Client: The target is the small CPxCG-related zinc finger protein from Acrocarpospora: MAYADWLAIYDRSYEDPPSTNIAECPDCGARELRLAFVQDTWNPERGVPRFWCGSCLTGIFFCGFTMPENATVVSAAEIPNFRIISPDD

The starting antibody Fv, numbered sequentially along each chain, is: VH: EVKLVESGGGLVKPGGSLKLSCAASGFTLSLYLLSWVRQTADKRLEWVASILVRSELQYSGSVKGRFTISRDIARNILYLQMSSLRSEDTAMYYCARLLLFPNTPNYWGQGTLVTVSA VL: DVVVTQTPLSLPVSLGDQASISCRSSQSLSEPNGNNFLEWYLQKPGQSPKLLIYKVSNRASGVPDRFSGSGSGTDFTLKISRVEAEDLGVYYCFQLLYAPFTFGGGTKLEIK

Predicted structure:
Amino acid sequence: MAYADWLAIYDRSYEDPPSTNIAECPDCGARELRLAFVQDTWNPERGVPRFWCGSCLTGIFFCGFTMPENATVVSAAEIPNFRIISPDD
Amino acid sequence: EVKLVESGGGLVKPGGSLKLSCAASGFTLSLYLLSWVRQTADKRLEWVASILVRSELQYSGSVKGRFTISRDIARNILYLQMSSLRSEDTAMYYCARLLLFPNTPNYWGQGTLVTVSA
Amino acid sequence: DVVVTQTPLSLPVSLGDQASISCRSSQSLSEPNGNNFLEWYLQKPGQSPKLLIYKVSNRASGVPDRFSGSGSGTDFTLKISRVEAEDLGVYYCFQLLYAPFTFGGGTKLEIK
Repeated sequence: MAYADWLAIYDRSYEDPPSTNIAECPDCGARELRLAFVQDTWNPERGVPRFWCGSCLTGIFFCGFTMPENATVVSAAEIPNFRIISPDD
Repeated sequence: EVKLVESGGGLVKPGGSLKLSCAASGFTLSLYLLSWVRQTADKRLEWVASILVRSELQYSGSVKGRFTISRDIARNILYLQMSSLRSEDTAMYYCARLLLFPNTPNYWGQGTLVTVSA
Repeated sequence: DVVVTQTPLSLPVSLGDQASISCRSSQSLSEPNGNNFLEWYLQKPGQSPKLLIYKVSNRASGVPDRFSGSGSGTDFTLKISRVEAEDLGVYYCFQLLYAPFTFGGGTKLEIK
């Protein structure tokens, strides 16, 4: 369950959102990965990405960056609390 | 131990170009948010650019279109290609690992000075 | 852009005094997991900036417990309970939730 595995799947999900549906969680193996963005209130092209497994509630997040054109945009309240993995875990 | 060492600064005329390097050791730079931050003579700090994954490059409005951040993953080096330089680009340029995680501290290099003057 | 406003710009103190520095963000720095992405840095003369506090209130490794951070949302404070000579320099707050990431203007902590 290395951070690098999570990051590689995130990169693919960002570039090709449908690939998220068939990817397995690096931690638990479930096909429950989710990618969503909390949109920046002053720059609608940007958002804070959240990437997590809906089964084991483990994931990664990043600072606000440019969203892909077909990003799933949600409110912060729609994102569950999940355990954040870091590069040094 | 984590180290970041900048190089490539110097004196350049307005409109010129310069490429900064940041040699990283003690960590794999492709796993982190790598940034350039600059400090002008009045001690103001300004974030310049960041790179995390291939497709997630970010630039400040003041440098967008003139500067390009990049990295060489095999050599663990971060770059800043600067072009169309202006006098307001004169600053100490720091390489920094700024991504905030639990148990993951941020690091800054010692800086490299860029002076843009006729 | 998120504007981060830091006050005061200069803070003269006597050694042993308490010092307090304020940082206000034009937008909430909160995220769904309850974290606020606000950092504090100290730059001593002739050195690069050094991280003091991350995520509002967490001291970086080696930072003395006389430094404490607090706040949430848009209003944040750095306190130094007893200023020592090694604490002199320029303090910056920094938000890294929304690019472009932005620094406060700095607070120079100096002897009266």

Consultant: All structures and binding outcomes here are computational estimates, and none has been measured.

Client: Using H: and L: for the antibody's heavy and light chains and no prefix for target residues, what does H:p.Tyr32Asp/H:p.Asn103Leu do?

Consultant: H:Tyr32 rests against Pro87 and hydrogen-bonds to Asp88, which H:Asn103 only grazes. Predicted affinity falls sharply, and no reliable pose emerges. Trading the ring for a carboxylate near Asp88 may cost packing and add repulsion, though either mutation could be responsible.

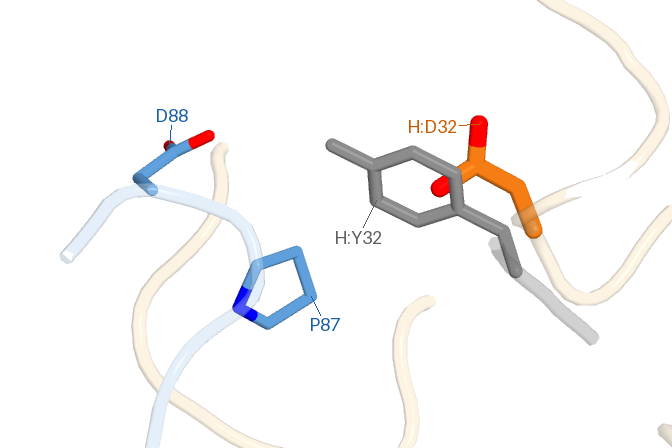
H:p.Tyr32Asp near Pro87 and Asp88, with the old side chain gray, the new one orange and target residues blue. Here and below, any dashes link polar atoms that lie close in one sampled model; the description keeps to bonds found in a majority of the models.

Client: What about H:p.Ser55Glu/H:p.Thr104Asp/L:p.Asn33Ala/L:p.Tyr98Gly?

Consultant: H:Ser55 brushes Asp11 and Glu15, H:Thr104 the Ser86–Asp88 stretch, and L:Asn33 the loop around Asn81. L:Tyr98 packs against Asp40 and Val48. The mutant is predicted to be strongly deleterious. Its placement is uncertain, but both new acids would face acidic patches, and glycine would forfeit the tyrosine's packing.

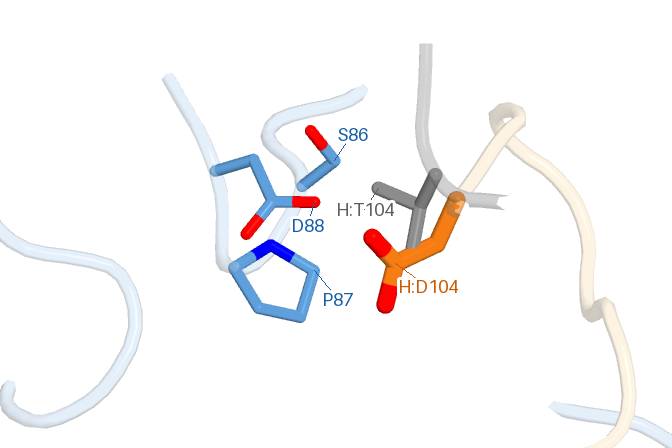
H:p.Thr104Asp, overlaid on the template's pose, beside Ser86, Pro87 and Asp88.

Client: And H:p.Phe101Asn, in CDR-H3?

Consultant: The phenylalanine lies against Tyr3, Ser86 and Pro87. The change is predicted to be neutral. Asparagine keeps the Ser86 contact and hydrogen-bonds to the Ile85 backbone, perhaps offsetting the lost ring. The starting design remains the template.

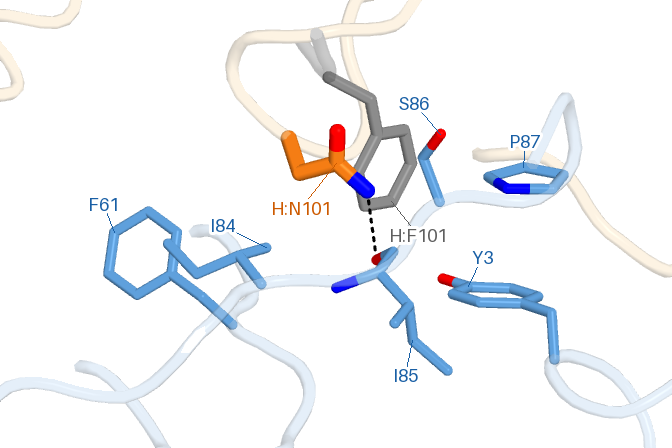
H:p.Phe101Asn with Tyr3, Ile85, Ser86 and Pro87.

Client: How does H:p.Tyr32Phe/L:p.Glu31Val/L:p.Phe37Tyr/L:p.Tyr98His fare?

Consultant: Besides the two tyrosines' contacts, this involves L:Glu31's salt bridge to Arg50 and L:Phe37's packing against Phe61. Predicted affinity decreases, with no dependable pose. Valine cannot form a salt bridge and phenylalanine has no hydroxyl to offer Asp88, so lost polar contacts may contribute.

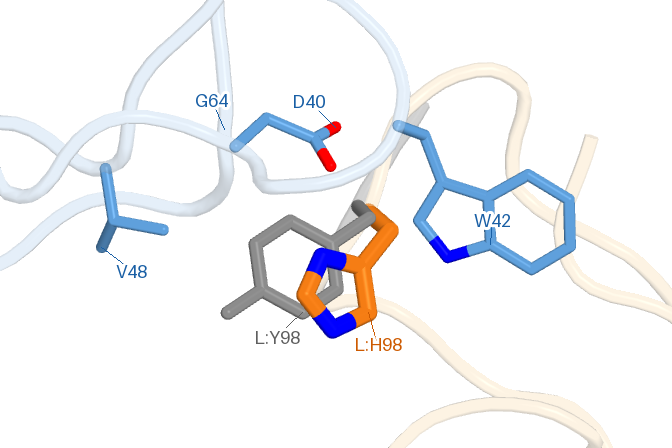
L:p.Tyr98His among Asp40, Trp42, Val48 and Gly64.

Client: What happens with H:p.Leu100Val/L:p.Glu31Leu/L:p.Pro32Leu/L:p.Phe37Arg?

Consultant: H:Leu100 skims Phe61 and L:Pro32 touches Ala76, while L:Glu31 and L:Phe37 engage Arg50 and Phe61. Predicted affinity falls, and the binding arrangement is unresolved. The salt bridge is again sacrificed, and a charge replaces an aromatic partner of Phe61. Either could matter.

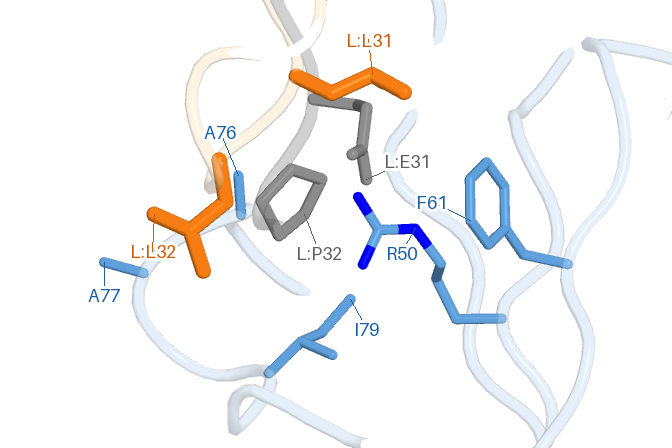
L:p.Pro32Leu and L:p.Glu31Leu near Arg50, Phe61 and Ala76.

Client: What about L:p.Pro32Val alone?

Consultant: This CDR-L1 proline packs only against Ala76. Predicted affinity is essentially unchanged. Valine reaches Val38 and Arg50 as well, but L:Leu97 loses contact with Val48, so the gains and losses may cancel.

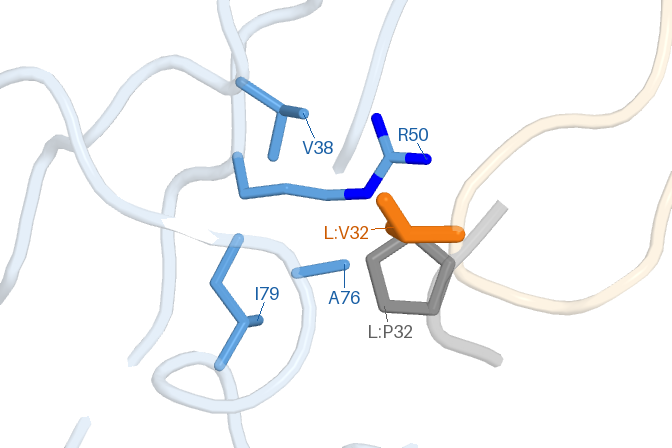
L:p.Pro32Val with Val38, Arg50, Ala76 and Ile79.

Client: And L:p.Pro32Ile?

Consultant: It replaces the same proline beside Ala76 and is predicted to be neutral too. Isoleucine meets Arg50, Ala76 and Ile79, while L:Leu97 again leaves Val48. The site seems to accept branched hydrophobic residues without rewarding them.

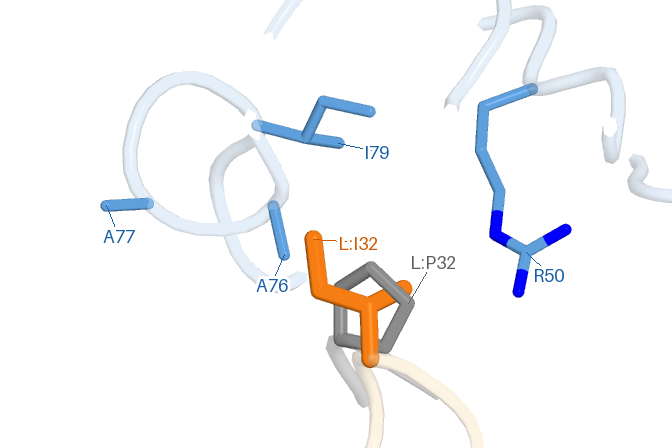
L:p.Pro32Ile with Arg50, Ala76 and Ile79.

Client: What does H:p.Val53Thr/H:p.Ser55Val do in CDR-H2?

Consultant: H:Val53 sits against Leu7, and H:Ser55 makes only glancing contact with Asp11 and Glu15. Predicted affinity increases greatly, making this the template. Threonine retains Leu7 and adds a hydrogen bond to Asp11, while valine nestles against Tyr10, Asp11, Tyr14 and Glu15. The pair appears to match a helical surface that mixes hydrophobic and acidic groups, although their contributions cannot be separated.

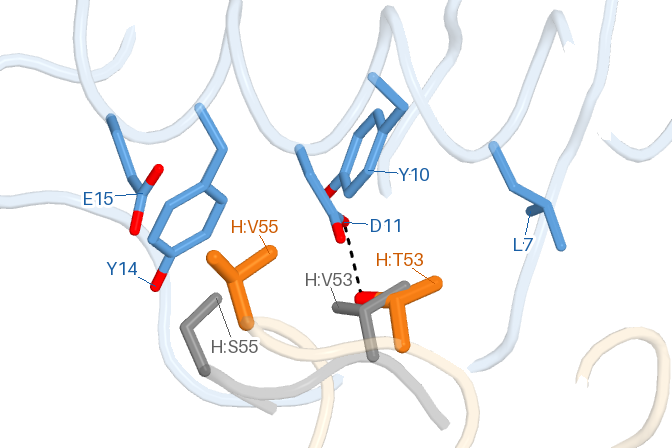
H:p.Ser55Val and H:p.Val53Thr against Leu7, Tyr10, Asp11, Tyr14 and Glu15.

Client: How about H:p.Leu33Ile/H:p.Arg54Glu/H:p.Thr104Tyr/L:p.Phe101Met?

Consultant: In this template, H:Leu33 contacts Phe65, and L:Phe101 contacts Cys63 and Phe65. H:Arg54 forms a salt bridge with Glu15 and a backbone hydrogen bond to Asp11, and H:Thr104 hydrogen-bonds to Asp88. Predicted affinity falls steeply, leaving no trustworthy pose. Reversing the charge beside two target acids is a plausible cause, but the other mutations also alter existing contacts.

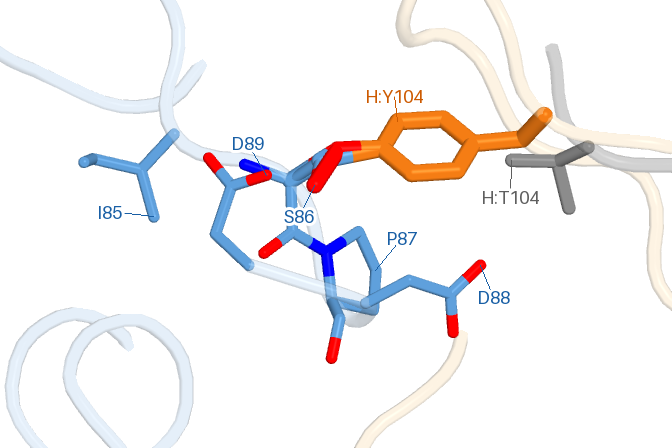
H:p.Thr104Tyr beside Ser86, Pro87, Asp88 and Asp89.

Client: What about H:p.Glu56Val?

Consultant: The glutamate hydrogen-bonds to Tyr10 and lies against Tyr10, Phe62 and Phe65. The mutation is predicted to be beneficial and enters the template. Valine gives up the hydrogen bond but keeps all three rings, and H:Gln58 gains a hydrogen bond to the Thr66 backbone. Burying a carboxylate among aromatics probably costs more than its hydrogen bond repays.

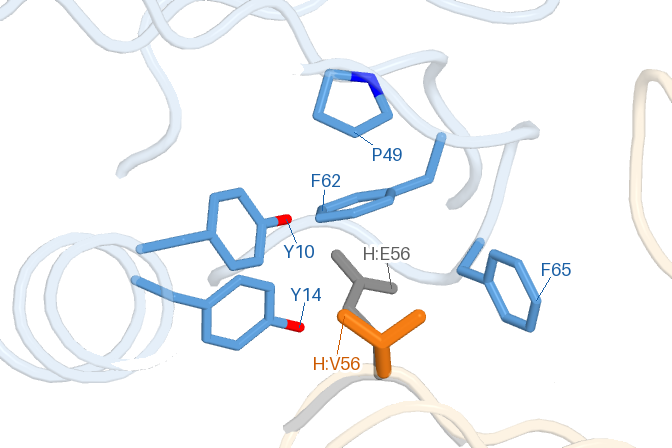
H:p.Glu56Val among Tyr10, Tyr14, Phe62 and Phe65.

Client: And H:p.Leu31Trp/H:p.Leu33Trp/H:p.Val55Ile/L:p.Ala99Tyr?

Consultant: H:Leu31 contacts Tyr3 and Ala4, H:Leu33 now only grazes Phe65, and H:Val55 sits on the Tyr10–Glu15 surface. L:Ala99 uses its backbone to hydrogen-bond to Arg46 and Gly64. There is a large decrease in predicted affinity. The new rings find Pro87, Cys63 and Arg46, respectively, but H:Trp31 loses Ala4, H:Ile55 loses Tyr10 and L:Tyr99 loses the Gly64 bond. H:Arg54's salt bridge to Asp11 also disappears. The combined bulk may disturb a close fit.

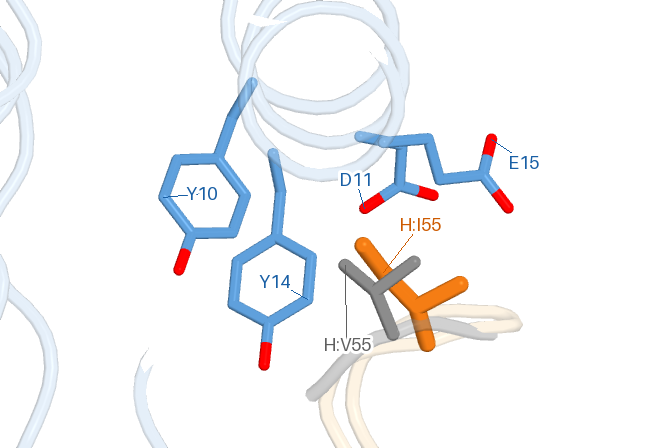
H:p.Val55Ile with Tyr10, Asp11, Tyr14 and Glu15.

Client: What does H:p.Thr53Ser/L:p.Tyr98Lys give?

Consultant: H:Thr53 packs against Leu7 and Asp11, hydrogen-bonding to the latter, and L:Tyr98 covers Asp40, Val48 and Gly64. This pair is predicted to be deleterious. Serine keeps Leu7 and the hydrogen bond but no longer packs against Asp11. Lysine scarcely reaches Asp40 or Gly64 and forms no salt bridge. Thinner packing at either site could explain the result.

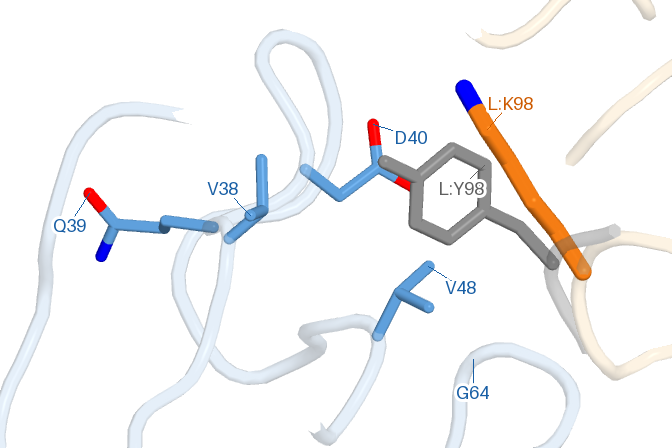
L:p.Tyr98Lys near Asp40, Val48 and Gly64.

Client: What about L:p.Pro32Ile on the current template?

Consultant: Here the proline touches Arg50 and Ala76. Predicted affinity holds about level. Isoleucine keeps only Arg50, suggesting that the Ala76 contact contributes little.

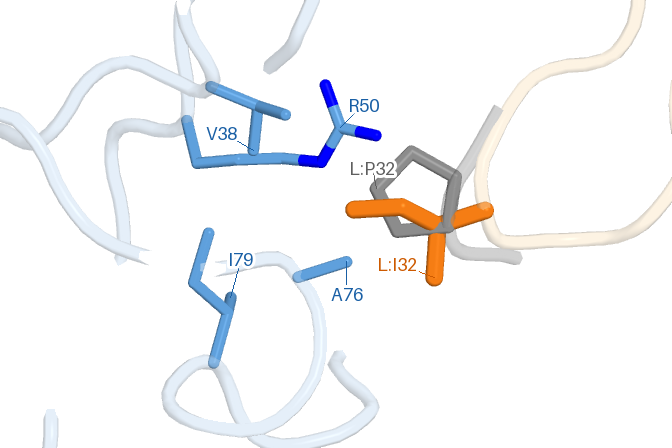
L:p.Pro32Ile near Val38, Arg50, Ala76 and Ile79.

Client: And L:p.Tyr98Leu by itself?

Consultant: This replaces the CDR-L3 ring covering Asp40, Val48 and Gly64, and is predicted to be neutral. Leucine retains Asp40 and Gly64, so neither the ring nor its Val48 contact seems essential. The template stays as it is.

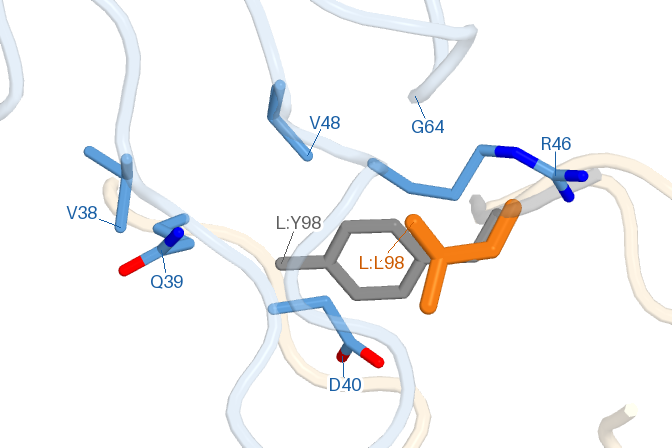
L:p.Tyr98Leu near Asp40, Val48 and Gly64.

Client: How does H:p.Leu98Met/L:p.Pro32Ile/L:p.Asn33Asp/L:p.Tyr98Leu fare?

Consultant: H:Leu98 has no persistent target contact, and L:Asn33 brushes Arg50, Asn81 and Ile84. L:Pro32 and L:Tyr98 sit as just described. Predicted affinity rises, and this becomes the template. L:Ile32 contacts Val38 and L:Leu98 contacts Asp40, while neither H:Met98 nor L:Asp33 steadily touches the target. In CDR-H3, H:Asn103 gains a hydrogen bond to Ser86 and H:Thr104 settles against Pro87. The two mutations already tried alone are predicted to be neutral, so the benefit may come from the other two or from the combination. Direct contacts of the mutated residues do not explain it.

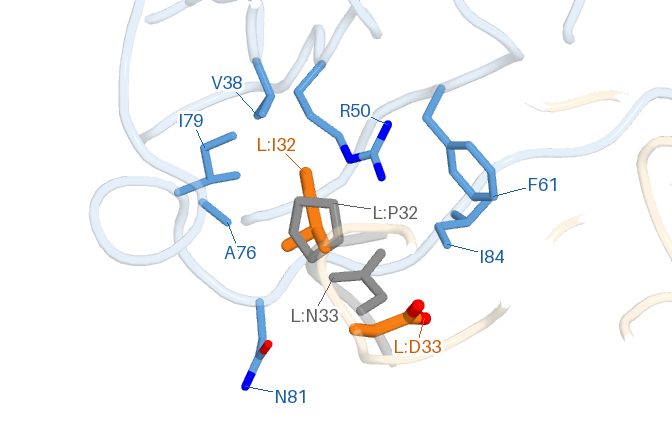
L:p.Pro32Ile and L:p.Asn33Asp near Val38, Arg50, Asn81 and Ile84.

Client: Which design is best overall?

Consultant: That last mutant, with predicted affinity far above the start and a confidently modelled interface. It carries H:p.Val53Thr/H:p.Ser55Val/H:p.Glu56Val/H:p.Leu98Met/L:p.Pro32Ile/L:p.Asn33Asp/L:p.Tyr98Leu, and its sequence is: VH: EVKLVESGGGLVKPGGSLKLSCAASGFTLSLYLLSWVRQTADKRLEWVASILTRVVLQYSGSVKGRFTISRDIARNILYLQMSSLRSEDTAMYYCARMLLFPNTPNYWGQGTLVTVSA VL: DVVVTQTPLSLPVSLGDQASISCRSSQSLSEIDGNNFLEWYLQKPGQSPKLLIYKVSNRASGVPDRFSGSGSGTDFTLKISRVEAEDLGVYYCFQLLLAPFTFGGGTKLEIK

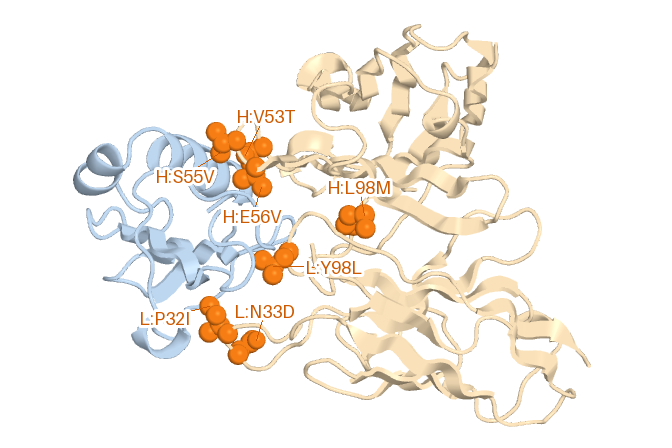
The final complex, with the target pale blue, the antibody pale orange and side chains differing from the start as orange spheres.

Client: So what does this target want from a binder?

Consultant: The predictions chiefly favor a close fit between CDR-H2 and the surface from Leu7 to Glu15, along with Phe62 and Phe65. That means threonine at H:53 to pack and hydrogen-bond, arginine at H:54 to pair with Asp11 and Glu15, and compact hydrophobic valines at H:55 and H:56.

Around that core, the favored models keep H:Leu31 and H:Tyr32 against Pro87, L:Phe37 against Phe61, and L:Phe101 against Cys63 and Phe65. A small L:Ala99 and its neighbor L:Leu97 hydrogen-bond to Gly64 through their backbones. There is more freedom at L:32, which accepts valine or isoleucine, at L:98, which accepts leucine, and at H:101, which accepts asparagine.

The predictions disfavor a charge among the aromatics at H:56. They also argue against acids facing Asp11, Glu15 or Asp88, removing L:Glu31, and adding several bulky side chains at once, though these warnings rest on combined mutations.